Engineer: The target is a RelE/StbE family mRNA interferase toxin of a type II toxin-antitoxin system, from the Microgenomates group.

Target sequence: MFTLKITVTFSVTREKIVGSDEVLNKRIKTTLQKLAVNPSHPSLQSHKVNTQNYGIRWSSWVTGDIRIIWDYDSEQRLVIILLDIGTHSGTRKVYK

Starting minibinder: MSEADKPITEEELEAAIAEMPEEDQENTRASVEEMRKDGSEEYLRETFDFYKSMGNPFGMIKIRYLLSQRAQ

A model of the two together, with the target as the first chain:
């Protein structure tokens, strides 16, 4: 099981994307639980992408459009750094 | 020739997807399309190794399919 380190950018952007959408908030929470247990969980569709702001990183699916950008911590074993969250398309794109 | 280069037909991919929980099947088909457009061969091979090391056989099959499509 991985410890998730949450960046300021991830936290701020998550709040903007969720707003008052309780269904999406629960989906993000469930996605983070799966990521912590097994980042390769089949429902996450995790793969490497060229991101808008972070270079080559891992991407995992929350919904058909919403993605979490993450990577392993280079210093600590079993730690995942949550870098950003955003859309596959539209105004808050996380892929380049 | 690496394990990632063993080909997977579209029929074999669909059979593997059909074994997944129903809620994941449509997303997996969509992910195949996203990765076909977005992924490079290098990224696909890295993702295969990730799935192998983490024990995701469905992901391994997905990547083998994508790589076999590039070889044609």
């Amino acid at each position: 099981m991985f410890t998730l380190k949450i960046t300021v950018t991830f936290s701020v952007t998550r709040e903007k994307i969720v707003g008052s959408d309780e269904v999406l908030n629960k989906r993000i929470k469930t996605t983070l639980q799966k990521l912590a247990v097994n980042p390769s969980h089949p429902s996450l569709q995790s793969h490497k992408v060229n991101t808008q702001n972070y270079g080559i990183r891992w991407s995992s699916w929350v919904t058909g459009d919403i993605r979490i950008i993450w990577d392993y911590d280079s210093e600590q074993r079993l730690v995942i750094i949550l870098l950003d969250i955003g859309t596959h398309s539209g105004t808050r794109k996380v892929y380049k | 020739m690496s394990e990632a280069d063993k080909p997977i037909t579209e029929e074999e991919l669909e059979a593997a997807i059909a074994e997944m929980p129903e809620e994941d099947q449509e997303n997996t088909r969509a992910s195949v399309e996203e990765m076909r457009k977005d992924g490079s061969e290098e990224y696909l091979r890295e993702t295969f190794d990730f799935y192998k090391s983490m024990g995701n056989p469905f992901g391994m099959i997905k990547i083998r399919y994508l790589l076999s499509q590039r070889a044609q």

All structures and binding outcomes here are computed predictions, not experimental measurements.

The first round changes the binder's phenylalanine 50 to methionine. Phe50, on helix 3, rests against the target's Pro39, Ser40, Ser46, Trp58 and Trp70. Would this variant be preferred?

Analyst: No, the starting design is predicted to bind better and remains the current lead. The variant has no reliably modelled placement, so its contacts are unknown. A flexible chain may fill this site less well than a flat ring.

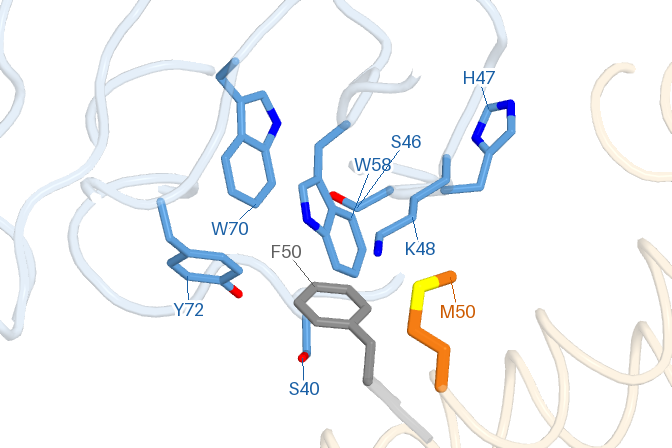
Phenylalanine 50 to methionine, with the old side chain gray, the new one orange, and target residues including Ser46, Trp58 and Trp70 blue. Throughout, dashed lines are the polar contacts of just the one model drawn; only those that persist from model to model count as bonds in the text.

Engineer: The binder's Ile8 lies in a loop without steady target contact. Would you expect isoleucine 8 to leucine to loosen the hold?

Analyst: No, the predicted hold is unchanged. Leu8 also stays off the target, which probably explains it. Elsewhere, binder Glu34 loses its contact with target Trp61 at no apparent cost. Ile8 stays.

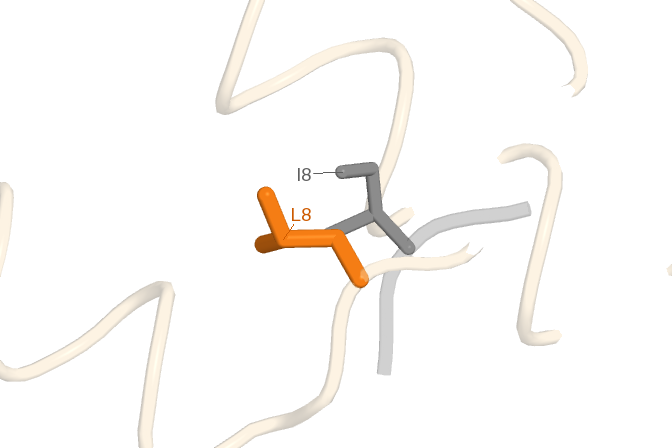
Isoleucine 8 to leucine, with no target residue near enough to show.

Engineer: Imagine changing only phenylalanine 50 to isoleucine, replacing the ring that lies against the target's Trp58 and Trp70. How would affinity compare?

Analyst: Predicted affinity is lower, so Phe50 stays. The modelled complex is too uncertain to read contacts from, but a shorter, branched side chain may not cover the same surface.

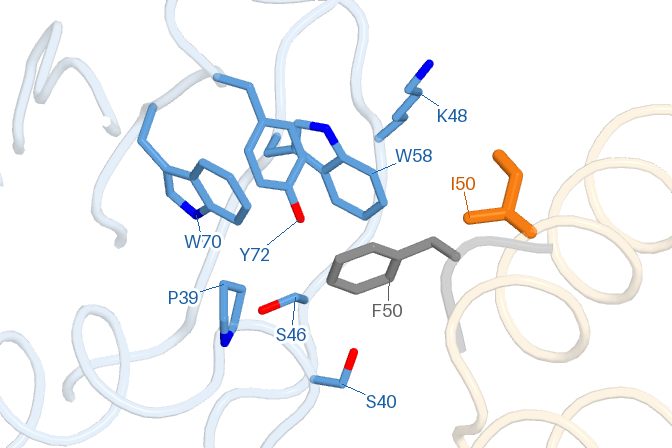
Phenylalanine 50 to isoleucine, beside the target's Pro39, Trp58 and Trp70.

Engineer: On binder helix 3, Tyr43 leans on the target's Ile56. Does tyrosine 43 to leucine disrupt the association?

Analyst: No, association is predicted to be greatly promoted, and this becomes the current lead. Leu43 keeps the Ile56 contact and adds the target's Lys48 and Val49, while binder Asp38 gains a hydrogen bond to target His88. The compact, nonpolar leucine probably settles against these strands better than the long phenol does.

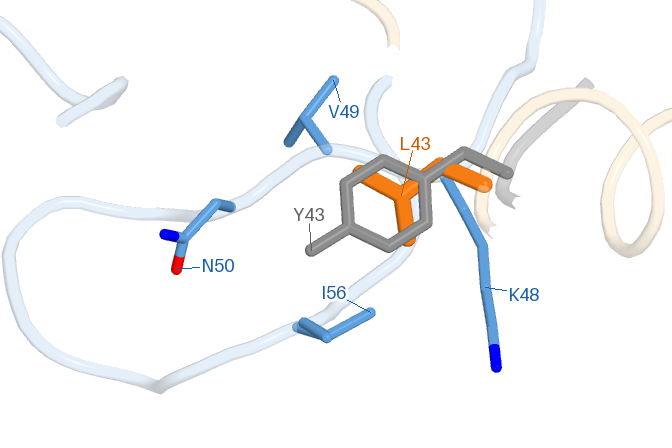
Tyrosine 43 to leucine, with the target's Lys48, Val49, Asn50 and Ile56.

Engineer: Lys62, on binder helix 4, hydrogen-bonds to the target's Gln45. With lysine 62 to leucine, does the design bind less or more avidly?

Analyst: About equally avidly in the predictions, and the swap is not kept. Leu62 only grazes Gln45, and binder Glu34 comes off target Trp61. The lysine's hydrogen bond appears to be dispensable.

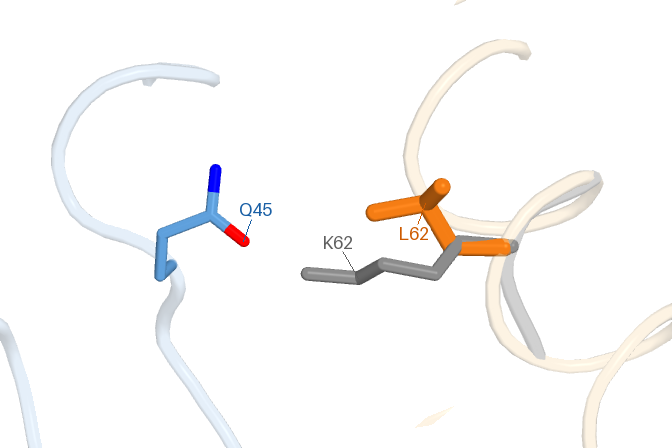
Lysine 62 to leucine, near the target's Gln45.

Engineer: This round replaces that same partner of Gln45 differently: lysine 62 to tyrosine. Is it a stronger binder?

Analyst: No, it is predicted to be far weaker. Tyr62 hardly meets Gln45. Binder Glu34 leaves target Trp61 and hydrogen-bonds to target His88, while binder Asp38 loses its bond there. Since leucine is tolerated, the ring's bulk is a likelier cause than the missing bond to Gln45.

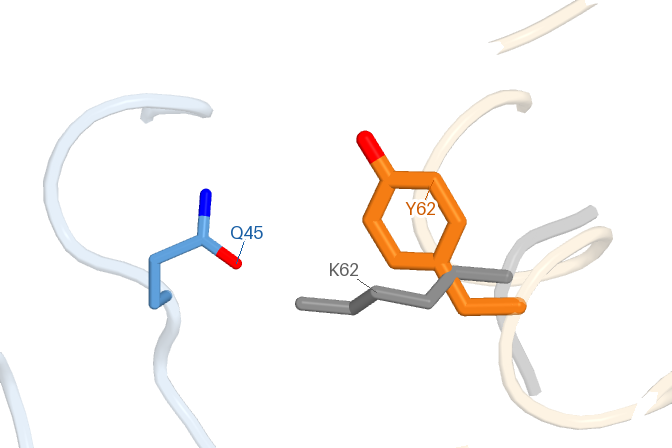
Lysine 62 to tyrosine, near the target's Gln45.

Engineer: Asp38, on binder helix 2, hydrogen-bonds to the target's His88. Would aspartate 38 to lysine be preferred over the current lead?

Analyst: No, neither is predicted to bind better, so Asp38 stays. Lys38 gives up that bond and just brushes target Lys96, and binder Glu34 loses its packing against target Trp61 and His88. Tolerance of a charge reversal suggests that Asp38's bond contributes little.

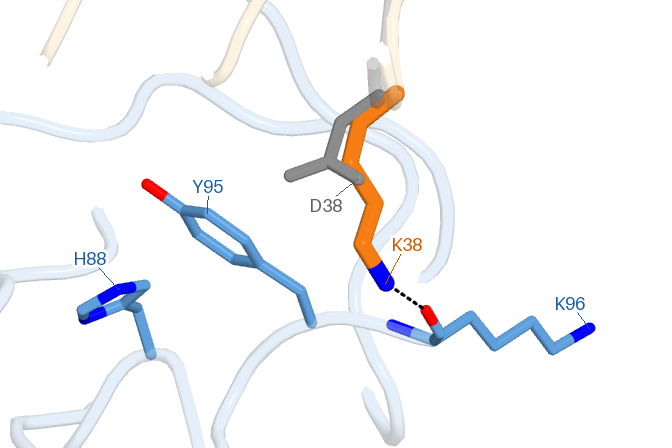
Aspartate 38 to lysine, with the target's His88, Tyr95 and Lys96.

Engineer: Arg36, also on binder helix 2, has no lasting contact with the target. Would arginine 36 to lysine loosen the hold?

Analyst: No, it tightens the predicted hold, and Lys36 joins Leu43 in the current lead. Lys36 makes no steady target contact either, while binder Glu34 and Met54 lose touch with target Trp61 and Pro39, respectively. The contacts do not explain this gain.

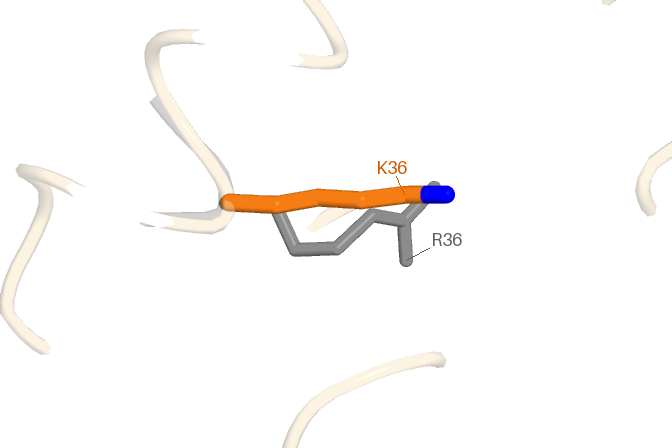
Arginine 36 to lysine, with no target residue near enough to show.

Engineer: Glu46, on binder helix 3, lies against the target's Lys48 and forms a salt bridge with it. How would affinity compare after glutamate 46 to phenylalanine?

Analyst: Computed affinity is much lower. Phe46 still touches Lys48, but a neutral ring cannot pair with its positive charge. That suggests the charge pairing matters more than contact alone.

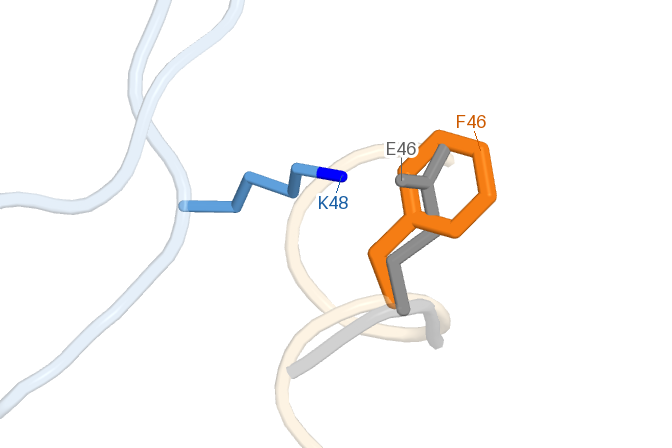
Glutamate 46 to phenylalanine, beside the target's Lys48.

Engineer: Back to the binder's Lys62 and its hydrogen bond with target Gln45. Does lysine 62 to arginine disrupt association?

Analyst: Yes, the modelled association is weakened. Arg62 keeps the charge and the hydrogen bond, and adds packing against Gln45, so the contacts offer no clear cause. Its larger end group may be harder to accommodate.

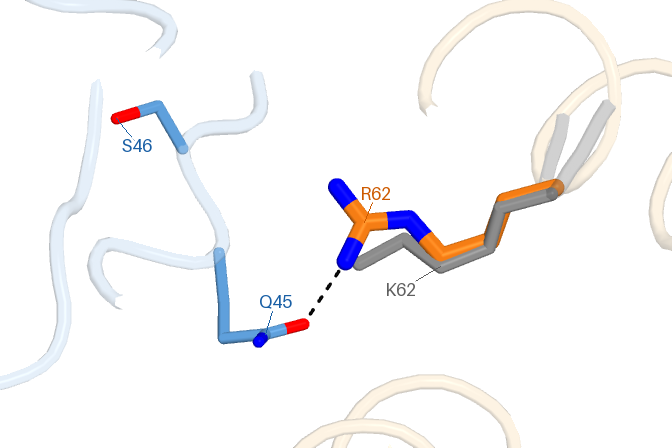
Lysine 62 to arginine, with the target's Gln45 and Ser46.

Engineer: This round repeats lysine 62 to tyrosine, replacing the partner of target Gln45 now that the binder carries Lys36. Does it bind less or more avidly than the current lead?

Analyst: Far less avidly, by prediction. Tyr62 rests on Gln45 without a hydrogen bond. Binder Thr28 also gains packing against Gln45, and binder Glu34 a hydrogen bond to target His88. Added contacts apparently cannot offset a bulky side chain here.

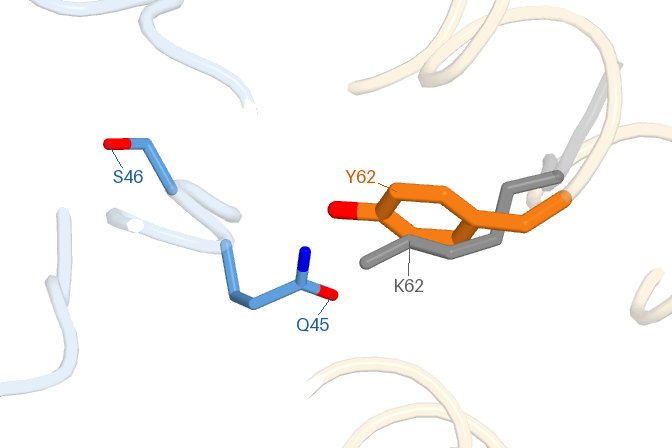
Lysine 62 to tyrosine, with the target's Gln45 and Ser46.

Engineer: Asn27, on binder helix 2, touches the target's Trp61. Does asparagine 27 to glutamine make a stronger binder?

Analyst: No, it is expected to bind about as well, and Asn27 stays. The longer Gln27 keeps the Trp61 contact and hydrogen-bonds to the backbone of target Ser43, while binder Glu34 regains Trp61. The new bond may only repay the cost of displacing water and ordering the side chain.

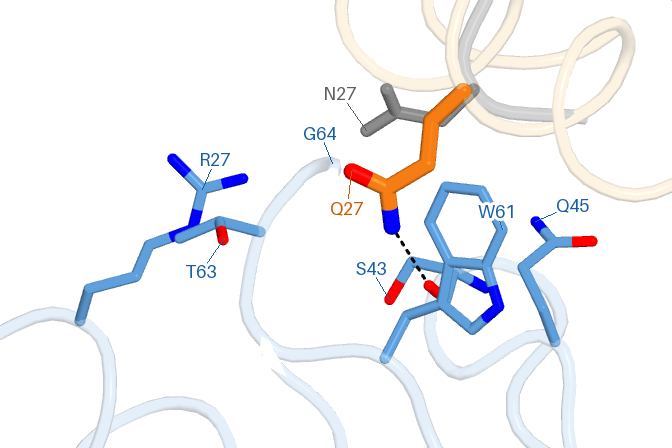
Asparagine 27 to glutamine, with target residues including Ser43, Gln45 and Trp61.

Engineer: In the current lead, Glu34 on helix 2 forms a salt bridge with target Arg67 and lies against target His88. Would glutamate 34 to serine be preferred?

Analyst: No, the current lead is predicted to bind far better. Ser34 hydrogen-bonds to His88, and binder Asp38 picks up target Tyr95, but the salt bridge is gone. A short, neutral side chain probably cannot replace the carboxylate facing Arg67.

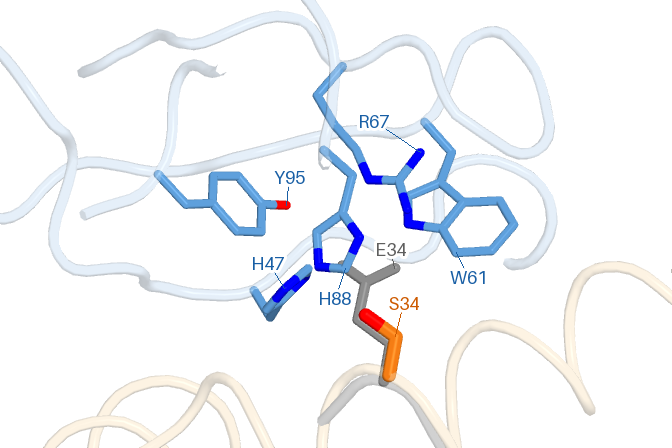
Glutamate 34 to serine, with target residues including Arg67, His88 and Tyr95.

Engineer: Ala30, on binder helix 2, sits against the target's Trp61. Would you expect alanine 30 to glutamine to loosen the hold?

Analyst: No, the computed hold is about the same, and Ala30 stays. Gln30 touches Trp61 and finds no new partner, so a methyl group seems to be enough.

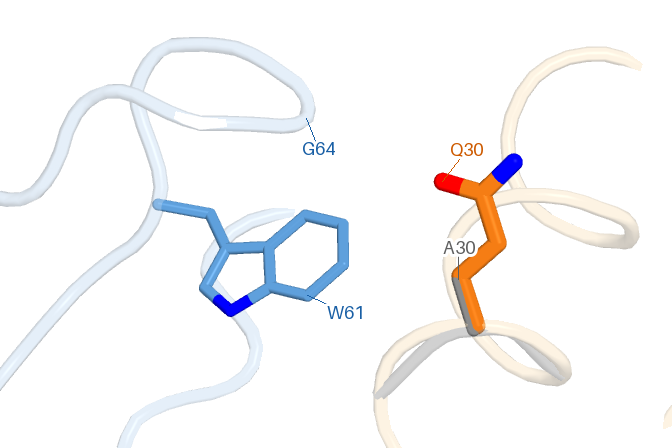
Alanine 30 to glutamine, beside the target's Trp61 and Gly64.

Engineer: The binder's Phe50 now contacts the target's Pro39, Ser40, Ser46 and Trp58. Imagine phenylalanine 50 to lysine. How would affinity compare?

Analyst: Predicted affinity is far lower. Lys50 touches target Trp58 and Tyr72 but loses the ring's other partners. Binder Tyr51 shifts its packing from target Ser40 to Ser46, and binder Glu34 and Met54 regain target Trp61 and Pro39, respectively. A thin, charged chain probably suits this aromatic-lined site poorly.

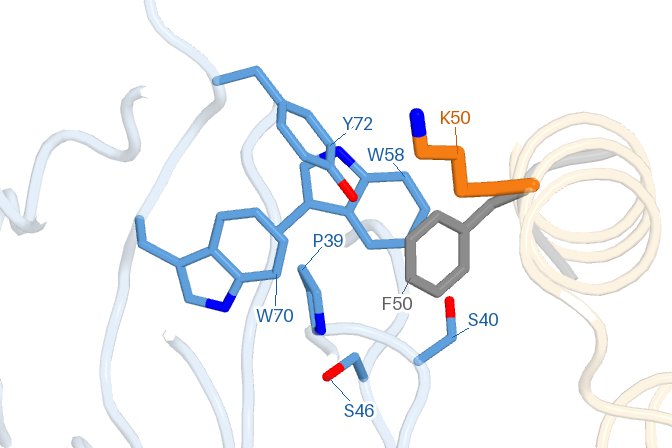
Phenylalanine 50 to lysine, with target residues including Pro39, Trp58 and Tyr72.

Engineer: Take the binder's Glu34 again, paired with target Arg67 and touching His88. Does glutamate 34 to tyrosine disrupt association?

Analyst: Yes, the predicted disruption is severe. Tyr34 lies against target Trp61 and His88 but forms no salt bridge. With both a small and a large neutral residue faring badly, the lost charge is the likeliest shared cause.

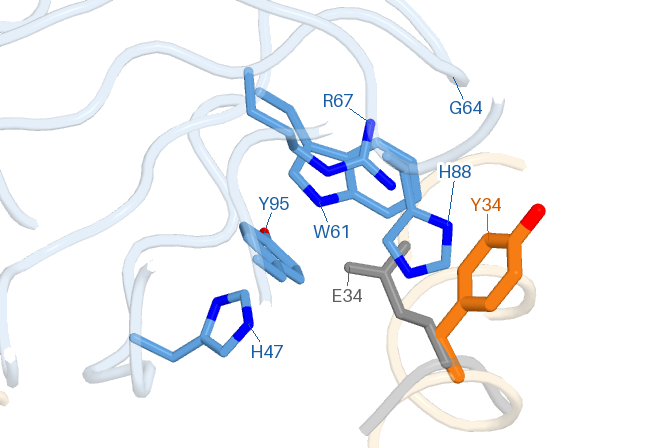
Glutamate 34 to tyrosine, with target residues including Trp61, Arg67 and His88.

Engineer: Tyr51, on binder helix 3, rests on target Ser40 and hydrogen-bonds to the backbone of target Ser46. Is binding less or more avid with tyrosine 51 to serine?

Analyst: About equally avid as modelled, so Tyr51 stays. Ser51 loses the bond and scarcely reaches Ser40, while binder Phe50 and Met54 regain target Trp70 and Pro39, respectively. Those neighbors may compensate, or the tyrosine may simply add little.

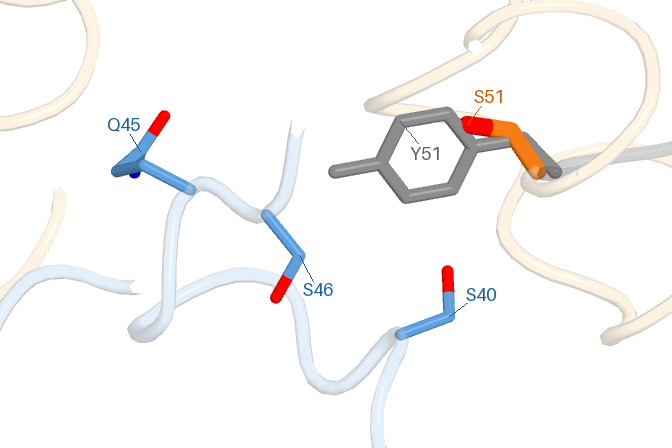
Tyrosine 51 to serine, with the target's Ser40, Gln45 and Ser46.

Engineer: Phenylalanine 50 to valine replaces the binder's ring against target Pro39, Ser40, Ser46 and Trp58. Is that a stronger binder?

Analyst: No, it is predicted to be much weaker. No dependable bound arrangement emerges, so new contacts cannot be named. Valine is probably too small to span the site.

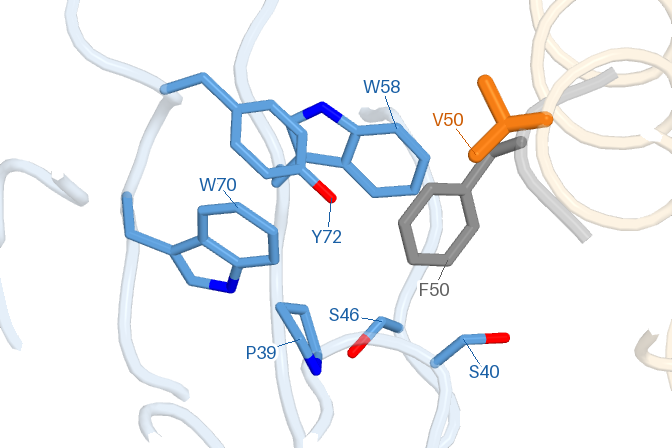
Phenylalanine 50 to valine, with target residues including Pro39, Ser46 and Trp58.

Engineer: Which design comes out best overall?

Analyst: The one carrying tyrosine 43 to leucine and arginine 36 to lysine. It is predicted to bind far better than the start, with a confidently modelled interface.

Final sequence: MSEADKPITEEELEAAIAEMPEEDQENTRASVEEMKKDGSEELLRETFDFYKSMGNPFGMIKIRYLLSQRAQ

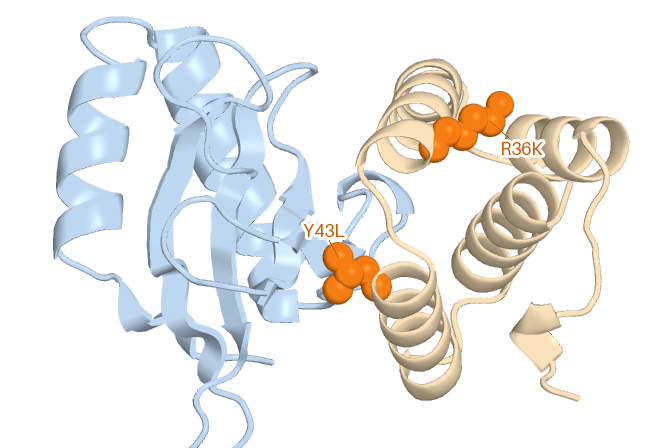
The whole final complex, with the target pale blue, the binder pale orange, and the binder's Leu43 and Lys36 side chains as orange spheres.

Engineer: What does this target want from a binder?

Analyst: The predictions favor well-fitted nonpolar side chains together with salt bridges. On binder helix 3, that means phenylalanine at 50, against target Pro39, Ser40, Ser46 and Trp58, and leucine at 43, against target Lys48, Val49 and Ile56. Glutamates at binder positions 34 and 46 meet the positive charges of target Arg67 and Lys48, respectively. Lysine is favored over arginine at binder position 36, for no evident reason.

In the binder, the predictions argue against aliphatic or charged replacements for Phe50, neutral replacements for either glutamate, and tyrosine or arginine at 62, where lysine and leucine both serve. Positions 8, 27, 30, 38 and 51 each tolerate the one swap tried, and gaining or losing a hydrogen bond is by itself a poor guide to predicted binding.